Substitutions in a minibinder against an Intrasporangiaceae polyketide cyclase family protein

The binder covers a largely hydrophobic surface on its target, a polyketide cyclase/dehydrase/lipid transport protein from Intrasporangiaceae. One part is a leucine-rich helical stretch, and the other is a set of strands that mix nonpolar and polar side chains. Both include positively charged residues.

Target sequence: MARIQRIVTTDADPRRVHEYLADFTNATEWDHGTVSCELVSGDGGPGSVYRNTSEFGGREVEVMYTVQDVTYPKVELIGRNGKTSLHDRIRIDEHGEGSSVTYDAELTSSGLLRLAAPVMGLLFKRLADKTEQTLAQALGRL

Starting binder, 78 residues: DEFFLLLVELAADSPDLVDLIEAVIEFADDGNADNAKKLLKALEDALEELGNDDDAKAEAKAVRKFKKRIKSYFAENQ

Predicted starting complex, target first:
């Protein structure tokens, strides 16, 4: 299990930021490594499912994300593939005339994969640093 | 576990870390003696390569901690 938290500020209005992030198809613009993200079940509310596809080195990996909460000021999803899951919690707060976005992500693995926790913790922090940069850039363009 | 490997490939700058995690996945799927030997060798190879690179200190530290967890696991399950 590894958990990270990153905070990004933007001049964009909090409700506009929430609208943007609650539509998880926009993750292709801010979530590092995501090449497509499609709503495949539901209307975007709790219980809806997105197919998130990431690509690297000629490999393609799908993670199925299920929406937990998209009620302002929160966006919460759980992504799963095999024995590994990712719990994303986003909260948007007012910050001056703009917004402060807290991105909280928890990676959980089961079985003997837990033995690799020190390496996965390092790599998860690096992924979070990359996502913080792409998230900041996307929110800066709103 | 493709998601586990995806995280490694997205975040790792070293092919030695990728190879190490592939050995972890194989051992996690089947904890036999051959896969245990492959894992220990992958740990040693990764530490040797990372130890020669001054810019890879964080990776080397993480791999040393991982090696310690593997050794503890084998001690408990002998």
């Amino acid at each position: 299990m590894a958990r990270i938290q990153r905070i990004v500020t933007t001049d964009a209005d909090p409700r506009r930021v929430h609208e943007y992030l609650a539509d998880f198809t926009n993750a292709t613009e801010w979530d590092h490594g995501t090449v497509s993200c499609e709503l495949v079940s539901g209307d975007g509310g709790p219980g809806s499912v997105y197919r998130n596809t990431s690509e690297f080195g000629g490999r393609e990996v799908e993670v199925m994300y299920t929406v937990q909460d998209v009620t302002y000021p929160k966006v919460e999803l759980i992504g799963r593939n095999g024995k590994t899951s990712l719990h994303d919690r986003i909260r948007i707060d007012e910050h001056g005339e703009g917004s402060s976005v807290t991105y909280d992500a928890e990676l959980t693995s089961s079985g003997l994969l837990r033995l690799a926790a020190p390496v996965m913790g390092l790599l998860f922090k690096r992924l979070a640093d990359k996502t913080e940069q792409t998230l900041a850039q996307a929110l800066g363009r709103l | 576990d493709e998601f586990f490997l995806l995280l490694v490939e997205l975040a790792a700058d070293s092919p030695d870390l990728v190879d190490l995690i592939e050995a972890v996945i194989e051992f996690a799927d089947d904890g036999n003696a051959d896969n245990a030997k492959k894992l220990l060798k992958a740990l040693e190879d990764a530490l040797e390569e990372l130890g020669n690179d001054d810019d890879a200190k964080a990776e080397a530290k993480a791999v040393r901690k991982f090696k310690k967890r593997i050794k503890s696991y084998f001690a408990e399950n002998q």

Binder helix 1 touches both parts, while helices 2 and 4 mainly cover the helical stretch, from target Leu112 to Arg126. All structures and binding changes here are computed predictions, not observations. Each design is made from and compared with the parent, the best binder so far.

If Phe4Asn+Leu5Lys+Leu10Phe is built into the starting binder, the target is predicted to find it a far looser partner. In the parent, binder Phe4 rests on target Leu113, Ala116 and Met120, and binder Leu10 on target Gly33, Phe56 and Leu127. The variant cannot be placed reliably. Removing the ring at position 4 plausibly costs hydrophobic packing, but the three effects cannot be separated.

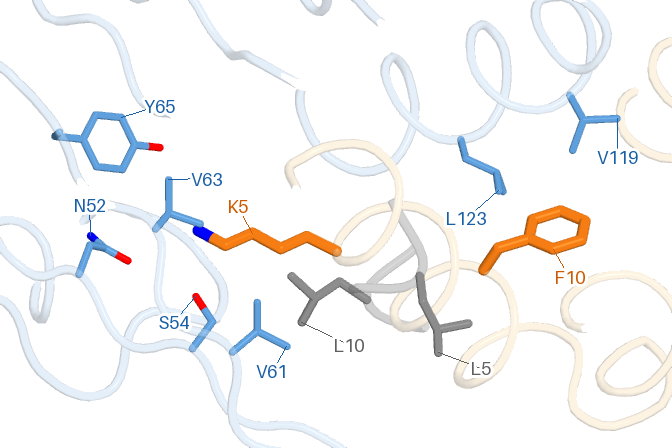
Leu10Phe and Leu5Lys laid onto the parent's pose, with old side chains gray, new ones orange and target residues, including Ser54, Val61 and Leu123, blue. Throughout, dashed lines are the polar contacts of just the one model drawn; only those that persist from model to model count as bonds in the text.

The Phe66Met variant is predicted to associate with the target far more readily than the parent. In helix 4, the phenylalanine touches target Leu115, Ala116 and Val119, whereas methionine touches Ala116, Pro118 and Val119. A flexible nonpolar chain may follow this helical surface better than a rigid ring. Binder Phe4 also gains target Thr84, although binder Arg69 loses its hydrogen bond to the target's Arg114 backbone. This design becomes the parent.

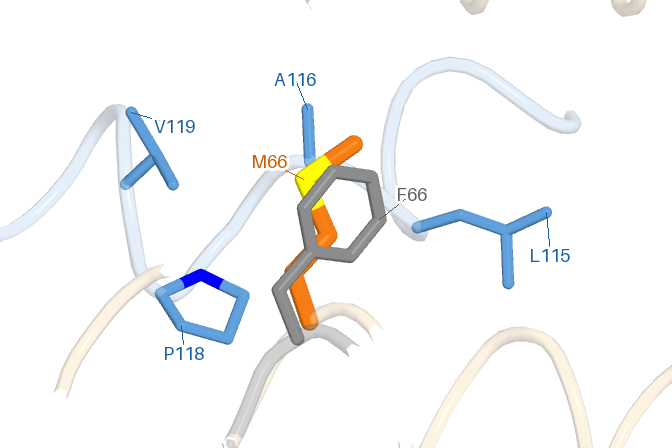
Phe66Met beside target Leu115, Ala116, Pro118 and Val119.

Our model suggests that Ala11Gln+Val63Arg severely hinders recognition of the target. Binder Ala11 sits against target Leu123, and binder Val63 only grazes target Val119. Both substitutions bring longer, polar side chains toward nonpolar surface. That may be the cost, though no dependable complex emerges to show it.

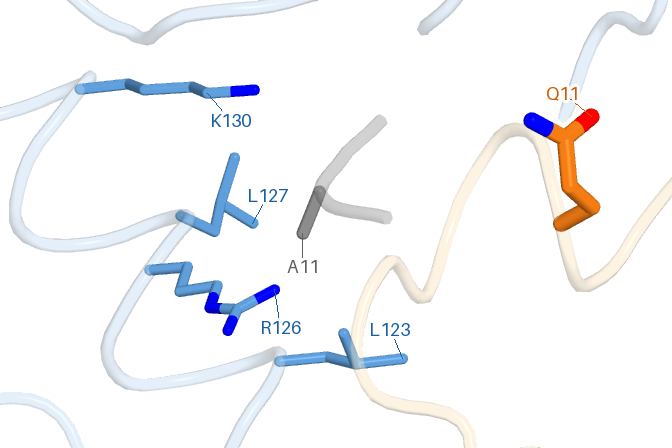
Ala11Gln laid onto the parent's pose, near target Leu123, Arg126, Leu127 and Lys130.

Following Asp1Glu, the binder is expected to hold the target less tightly. The N-terminal aspartate hydrogen-bonds to the backbones of target Lys83 and Thr84 and to the Thr84 side chain. Glutamate adds contact with target Gly82 but loses the Thr84 backbone bond, and binder Phe4 leaves target Ala116. The extra methylene seems to disturb the local fit in this parent.

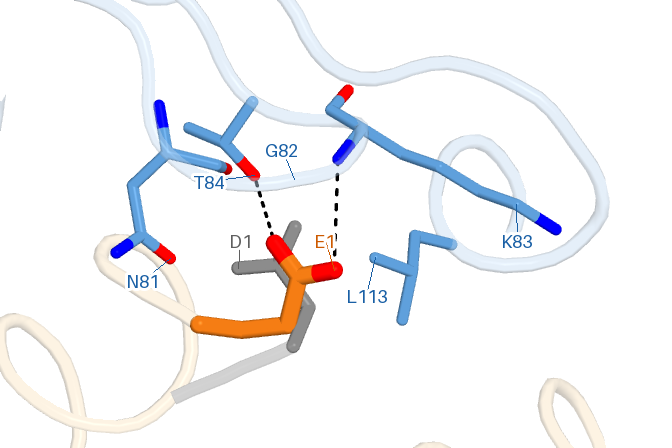
Asp1Glu with target Gly82, Lys83, Thr84 and Leu113.

The Asp1Ser+Val8Asn+Ala11Ser variant loses much of its predicted affinity. The binder shifts: its Ser1 bonds to target Asp31 and Tyr65, its positions 8 and 11 both leave target Leu123, and its Phe3 leaves target Asn81 and Leu86. Making this face of helix 1 more polar probably removes packing that holds it in place.

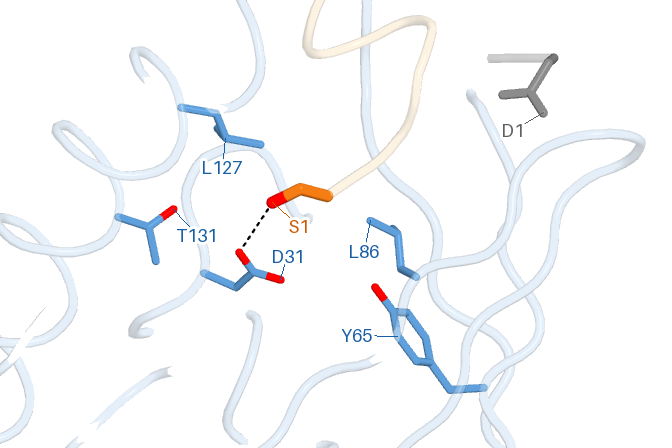
Asp1Ser, with the parent laid onto the new pose, near target Asp31, Tyr65 and Leu86.

As for Leu10Glu+Ala12Ser, modelled binding is about the same as the parent's. Binder Glu10 gives up the leucine's contacts with target Gly33 and Leu127 but keeps Phe56, adding a hydrogen bond to His32 and a salt bridge to Lys130. Binder position 12 stays marginal. Polar gains appear to offset lost packing, and neither substitution is kept.

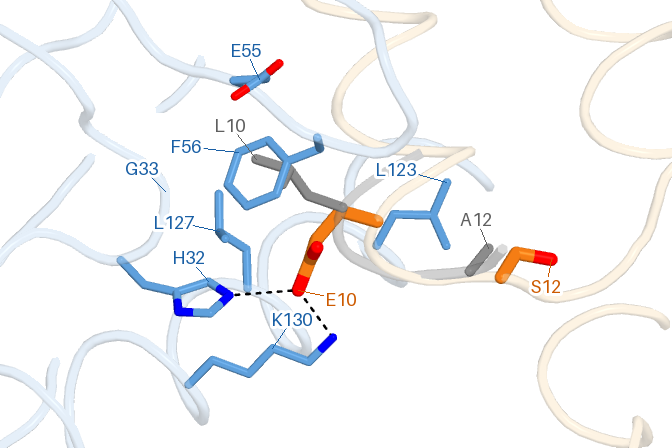
Leu10Glu and Ala12Ser with target His32, Phe56, Leu123 and Lys130.

With Asp1Ala+Ala11Phe built in, the binder is predicted to be a tighter partner. Where Ala11 reaches only target Leu123, Phe11 lies against target Arg126, Leu127 and Lys130, and its backbone hydrogen-bonds to Arg126. The long carbon stems of arginine and lysine can cradle a ring, which may outweigh losing the hydrogen bonds of binder Asp1. Neither substitution is tested alone, and both pass into the new parent.

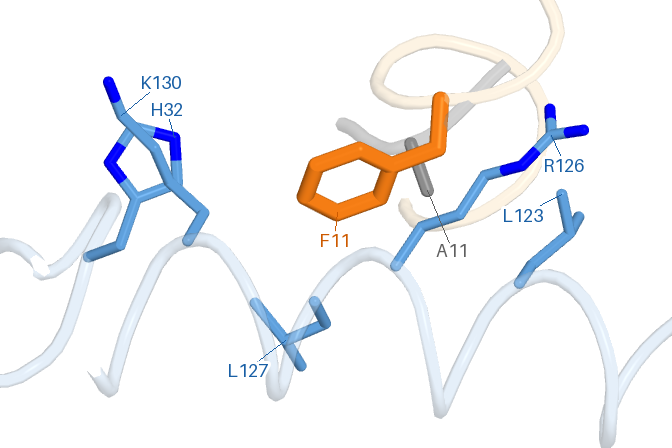
Ala11Phe among target Leu123, Arg126, Leu127 and Lys130.

The Leu6Ile+Ile21Phe design is computed to associate far less readily than the parent. Binder position 6 still touches target Phe56 and Val61, while position 21, in helix 2, keeps target Val119 and trades Met120 for Ala116. Binder Phe27 and Met66 both lose target Leu115. These modest changes do not clearly explain so large a loss.

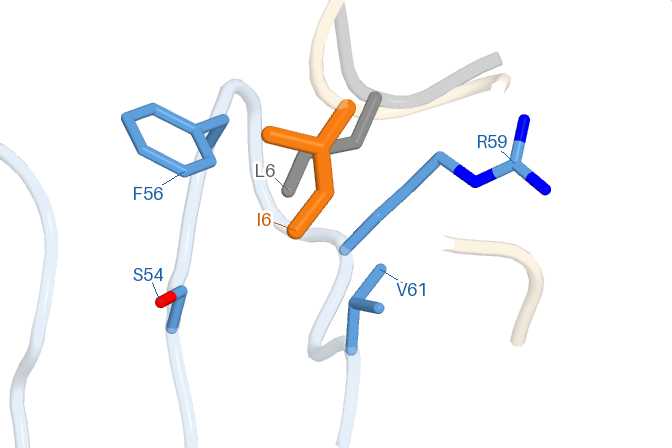
Leu6Ile beside target Ser54, Phe56, Arg59 and Val61.

The model suggests that Val24Phe hinders recognition. The valine in helix 2 only skims the target, whereas the ring reaches target Leu113, Leu115 and Ala116. However, binder Phe27 loses target Leu112 and Leu115, and binder Leu17 loses target Val119. The added bulk seems to win its contacts at its neighbours' expense.

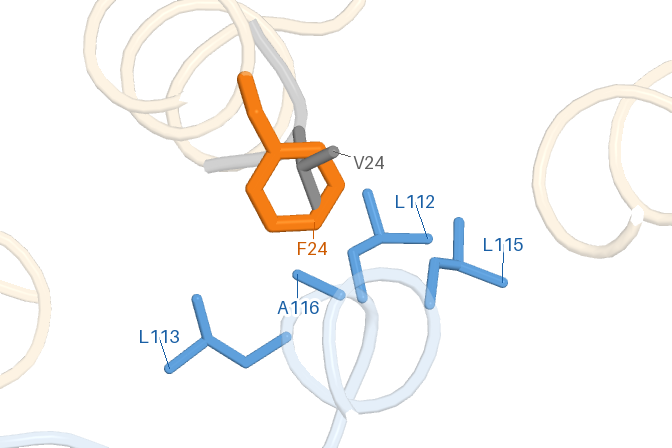
Val24Phe with target Leu112, Leu113, Leu115 and Ala116.

After Phe3Val+Leu6Lys+Glu9Ala, binding is expected to be far weaker. Binder Val3 still touches target Asn81 and Leu86 but lacks the phenylalanine's reach to Leu107. Binder Lys6 pairs with target Asp31 while leaving Val61, and binder Ala9 cannot keep the salt bridge to target Arg59. The new charge pair apparently fails to repay these losses along the strands.

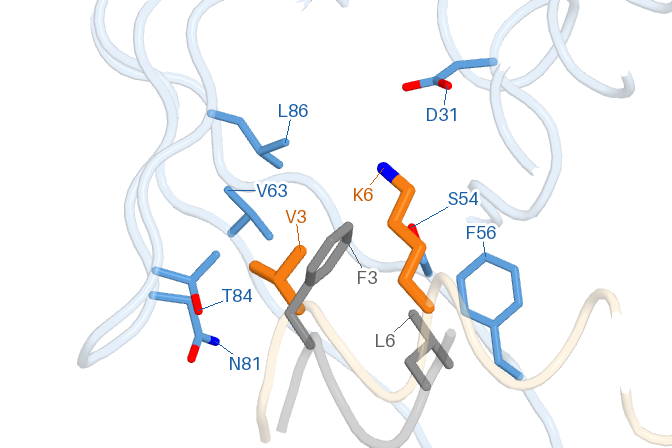
Phe3Val and Leu6Lys with target Asp31, Phe56, Asn81 and Leu86.

The Phe3Leu+Met66Tyr+Tyr73Asp variant suffers a large drop in predicted affinity. It alters three nonpolar contacts at once: binder Phe3 on target Leu86 and Leu107, binder Met66 on target Leu115 and Ala116, and binder Tyr73 on target Leu112. Its own placement is uncertain. Returning a ring to position 66 may undo the earlier gain, but either companion substitution could also contribute.

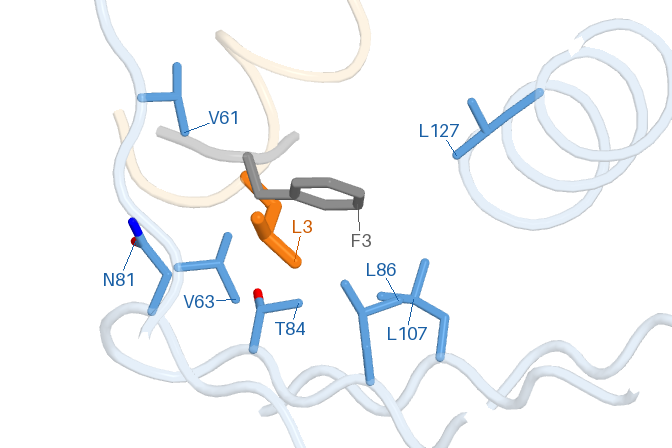
Phe3Leu near target Val61, Asn81, Leu86 and Leu107.

For Glu2Ser+Leu6Tyr+Gly31Pro, the prediction is tighter binding. Binder Tyr6 keeps the leucine's contacts with target Phe56 and Val61 and extends over Ser54 and Glu55, as a flat ring can along a strand. In a binder loop, Pro31 meets target Leu112, where glycine makes no lasting contact. Binder position 2 remains peripheral. Either new contact could account for the gain, and this design becomes the parent.

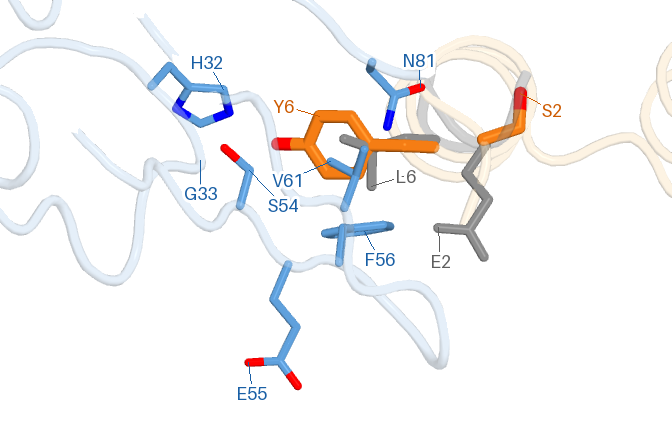
Leu6Tyr and Glu2Ser with target Ser54, Glu55, Phe56, Val61 and Asn81.

If Phe3Thr+Leu7Val is introduced, the target is expected to find the binder a much looser partner. Binder Thr3 stays near target Val61 and Asn81 but no longer reaches Leu86 or Leu107. Binder Val7 trades target Leu123 for Phe56, and binder Phe4 loses target Thr84 and Leu113. Shorter, beta-branched side chains probably underfill this surface, and they also tend to suit helices less well.

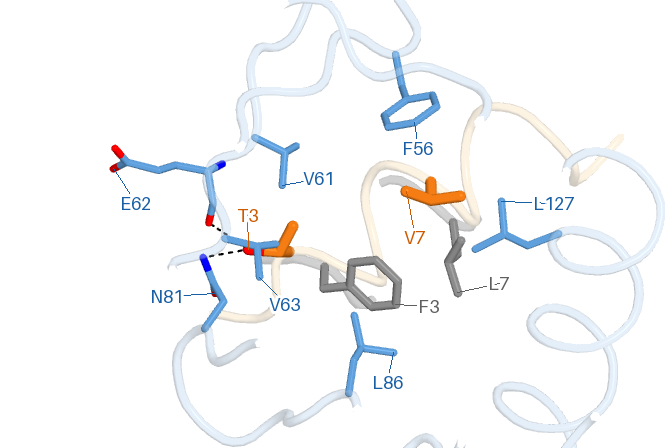
Phe3Thr and Leu7Val with target Phe56, Val61, Asn81, Leu86 and Leu127.

The Val18Glu+Ala28Lys+Ala62Leu design is modelled as associating far less readily. In the parent, binder Ala28 lies against target Leu112 and Leu113, binder Ala62 lies against target Pro118 and Val119, and binder Val18 hardly reaches the target. Larger residues may not fit where the alanines sit, but without a trustworthy bound structure this remains a guess.

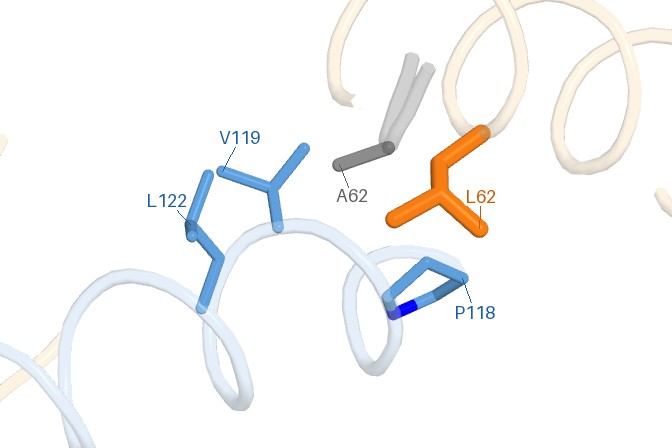
Ala62Leu laid onto the parent's pose, by target Pro118, Val119 and Leu122.

Our model indicates that Tyr6Arg+Glu59Asp greatly impairs recognition. Binder Arg6 retains target Ser54, Phe56 and Val61 and hydrogen-bonds to Ser54 and the His32 backbone, but drops Glu55. Binder Asp59 preserves the salt bridge to target Arg126. The contacts alone explain little, though partly burying a positive charge may cost more than the new bonds return.

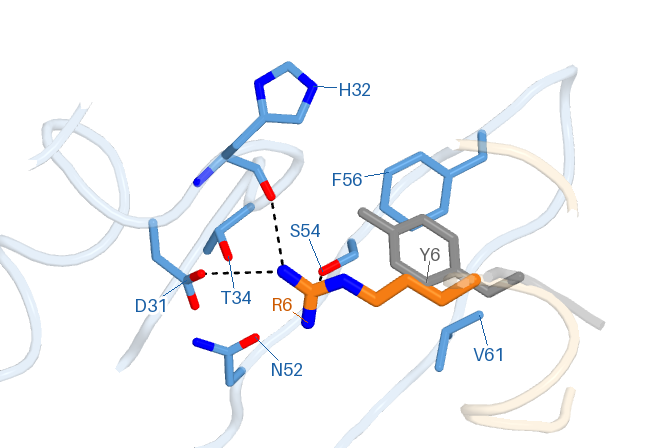
Tyr6Arg with target His32, Ser54, Phe56 and Val61.

Following Ala1Glu+Ala42Gly, the binder is predicted to bind about as tightly as the parent. Binder Glu1 keeps its backbone hydrogen bond to target Asn81 and adds a salt bridge to Arg59 and a backbone bond with Glu60. Binder position 42, in helix 3, stays off the interface. The terminal bonds may be worth little, or glycine may offset them by loosening its helix. The parent is retained.

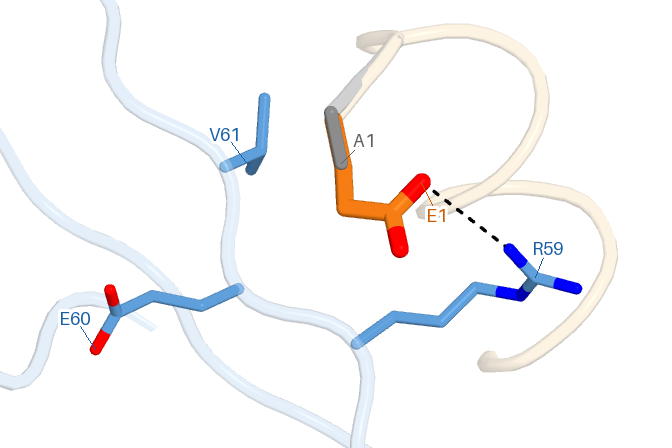
Ala1Glu beside target Arg59, Glu60 and Val61.

The best design overall carries Asp1Ala+Glu2Ser+Leu6Tyr+Ala11Phe+Gly31Pro+Phe66Met. It is predicted to bind far better than the starting binder, through a confidently modelled interface.

Final binder: ASFFLYLVELFADSPDLVDLIEAVIEFADDPNADNAKKLLKALEDALEELGNDDDAKAEAKAVRKMKKRIKSYFAENQ

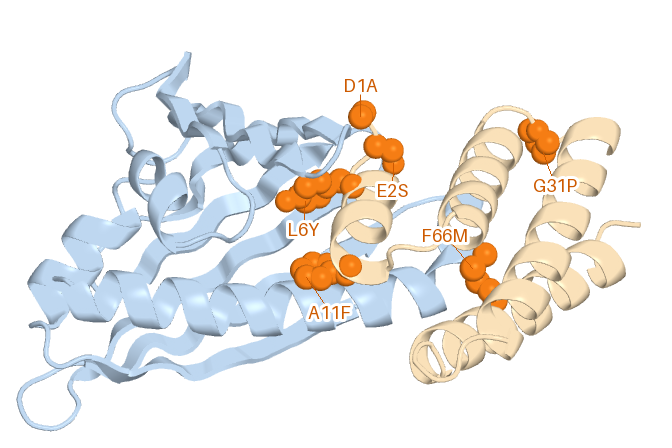
The final complex, with the target pale blue, the binder pale orange and side chains that differ from the start as orange spheres.

The predictions favor a binder whose first helix presents large aromatic side chains: Phe3 reaching target Leu86 and Leu107, Phe4 on target Leu113 and Met120, Tyr6 along target Ser54 to Phe56, and Phe11 against target Arg126, Leu127 and Lys130. Between them, nonpolar binder Leu7 and Val8 cover target Leu123. Against the target's stretch from Leu112 to Val119, the favored binder has flexible methionine at 66, compact residues at 24, 28 and 62, and proline at 31. Among the gains, only Phe66Met is isolated, so most of these preferences are inferred from combinations.

The predictions argue against rings at binder positions 24 and 66, and more tentatively against shrinking 3 or 7, placing polar residues at 4, 8 or 11, or putting positive charge at 6. Binder positions 1 and 10 can accept glutamate in some settings, but the added salt bridges come with no net predicted gain.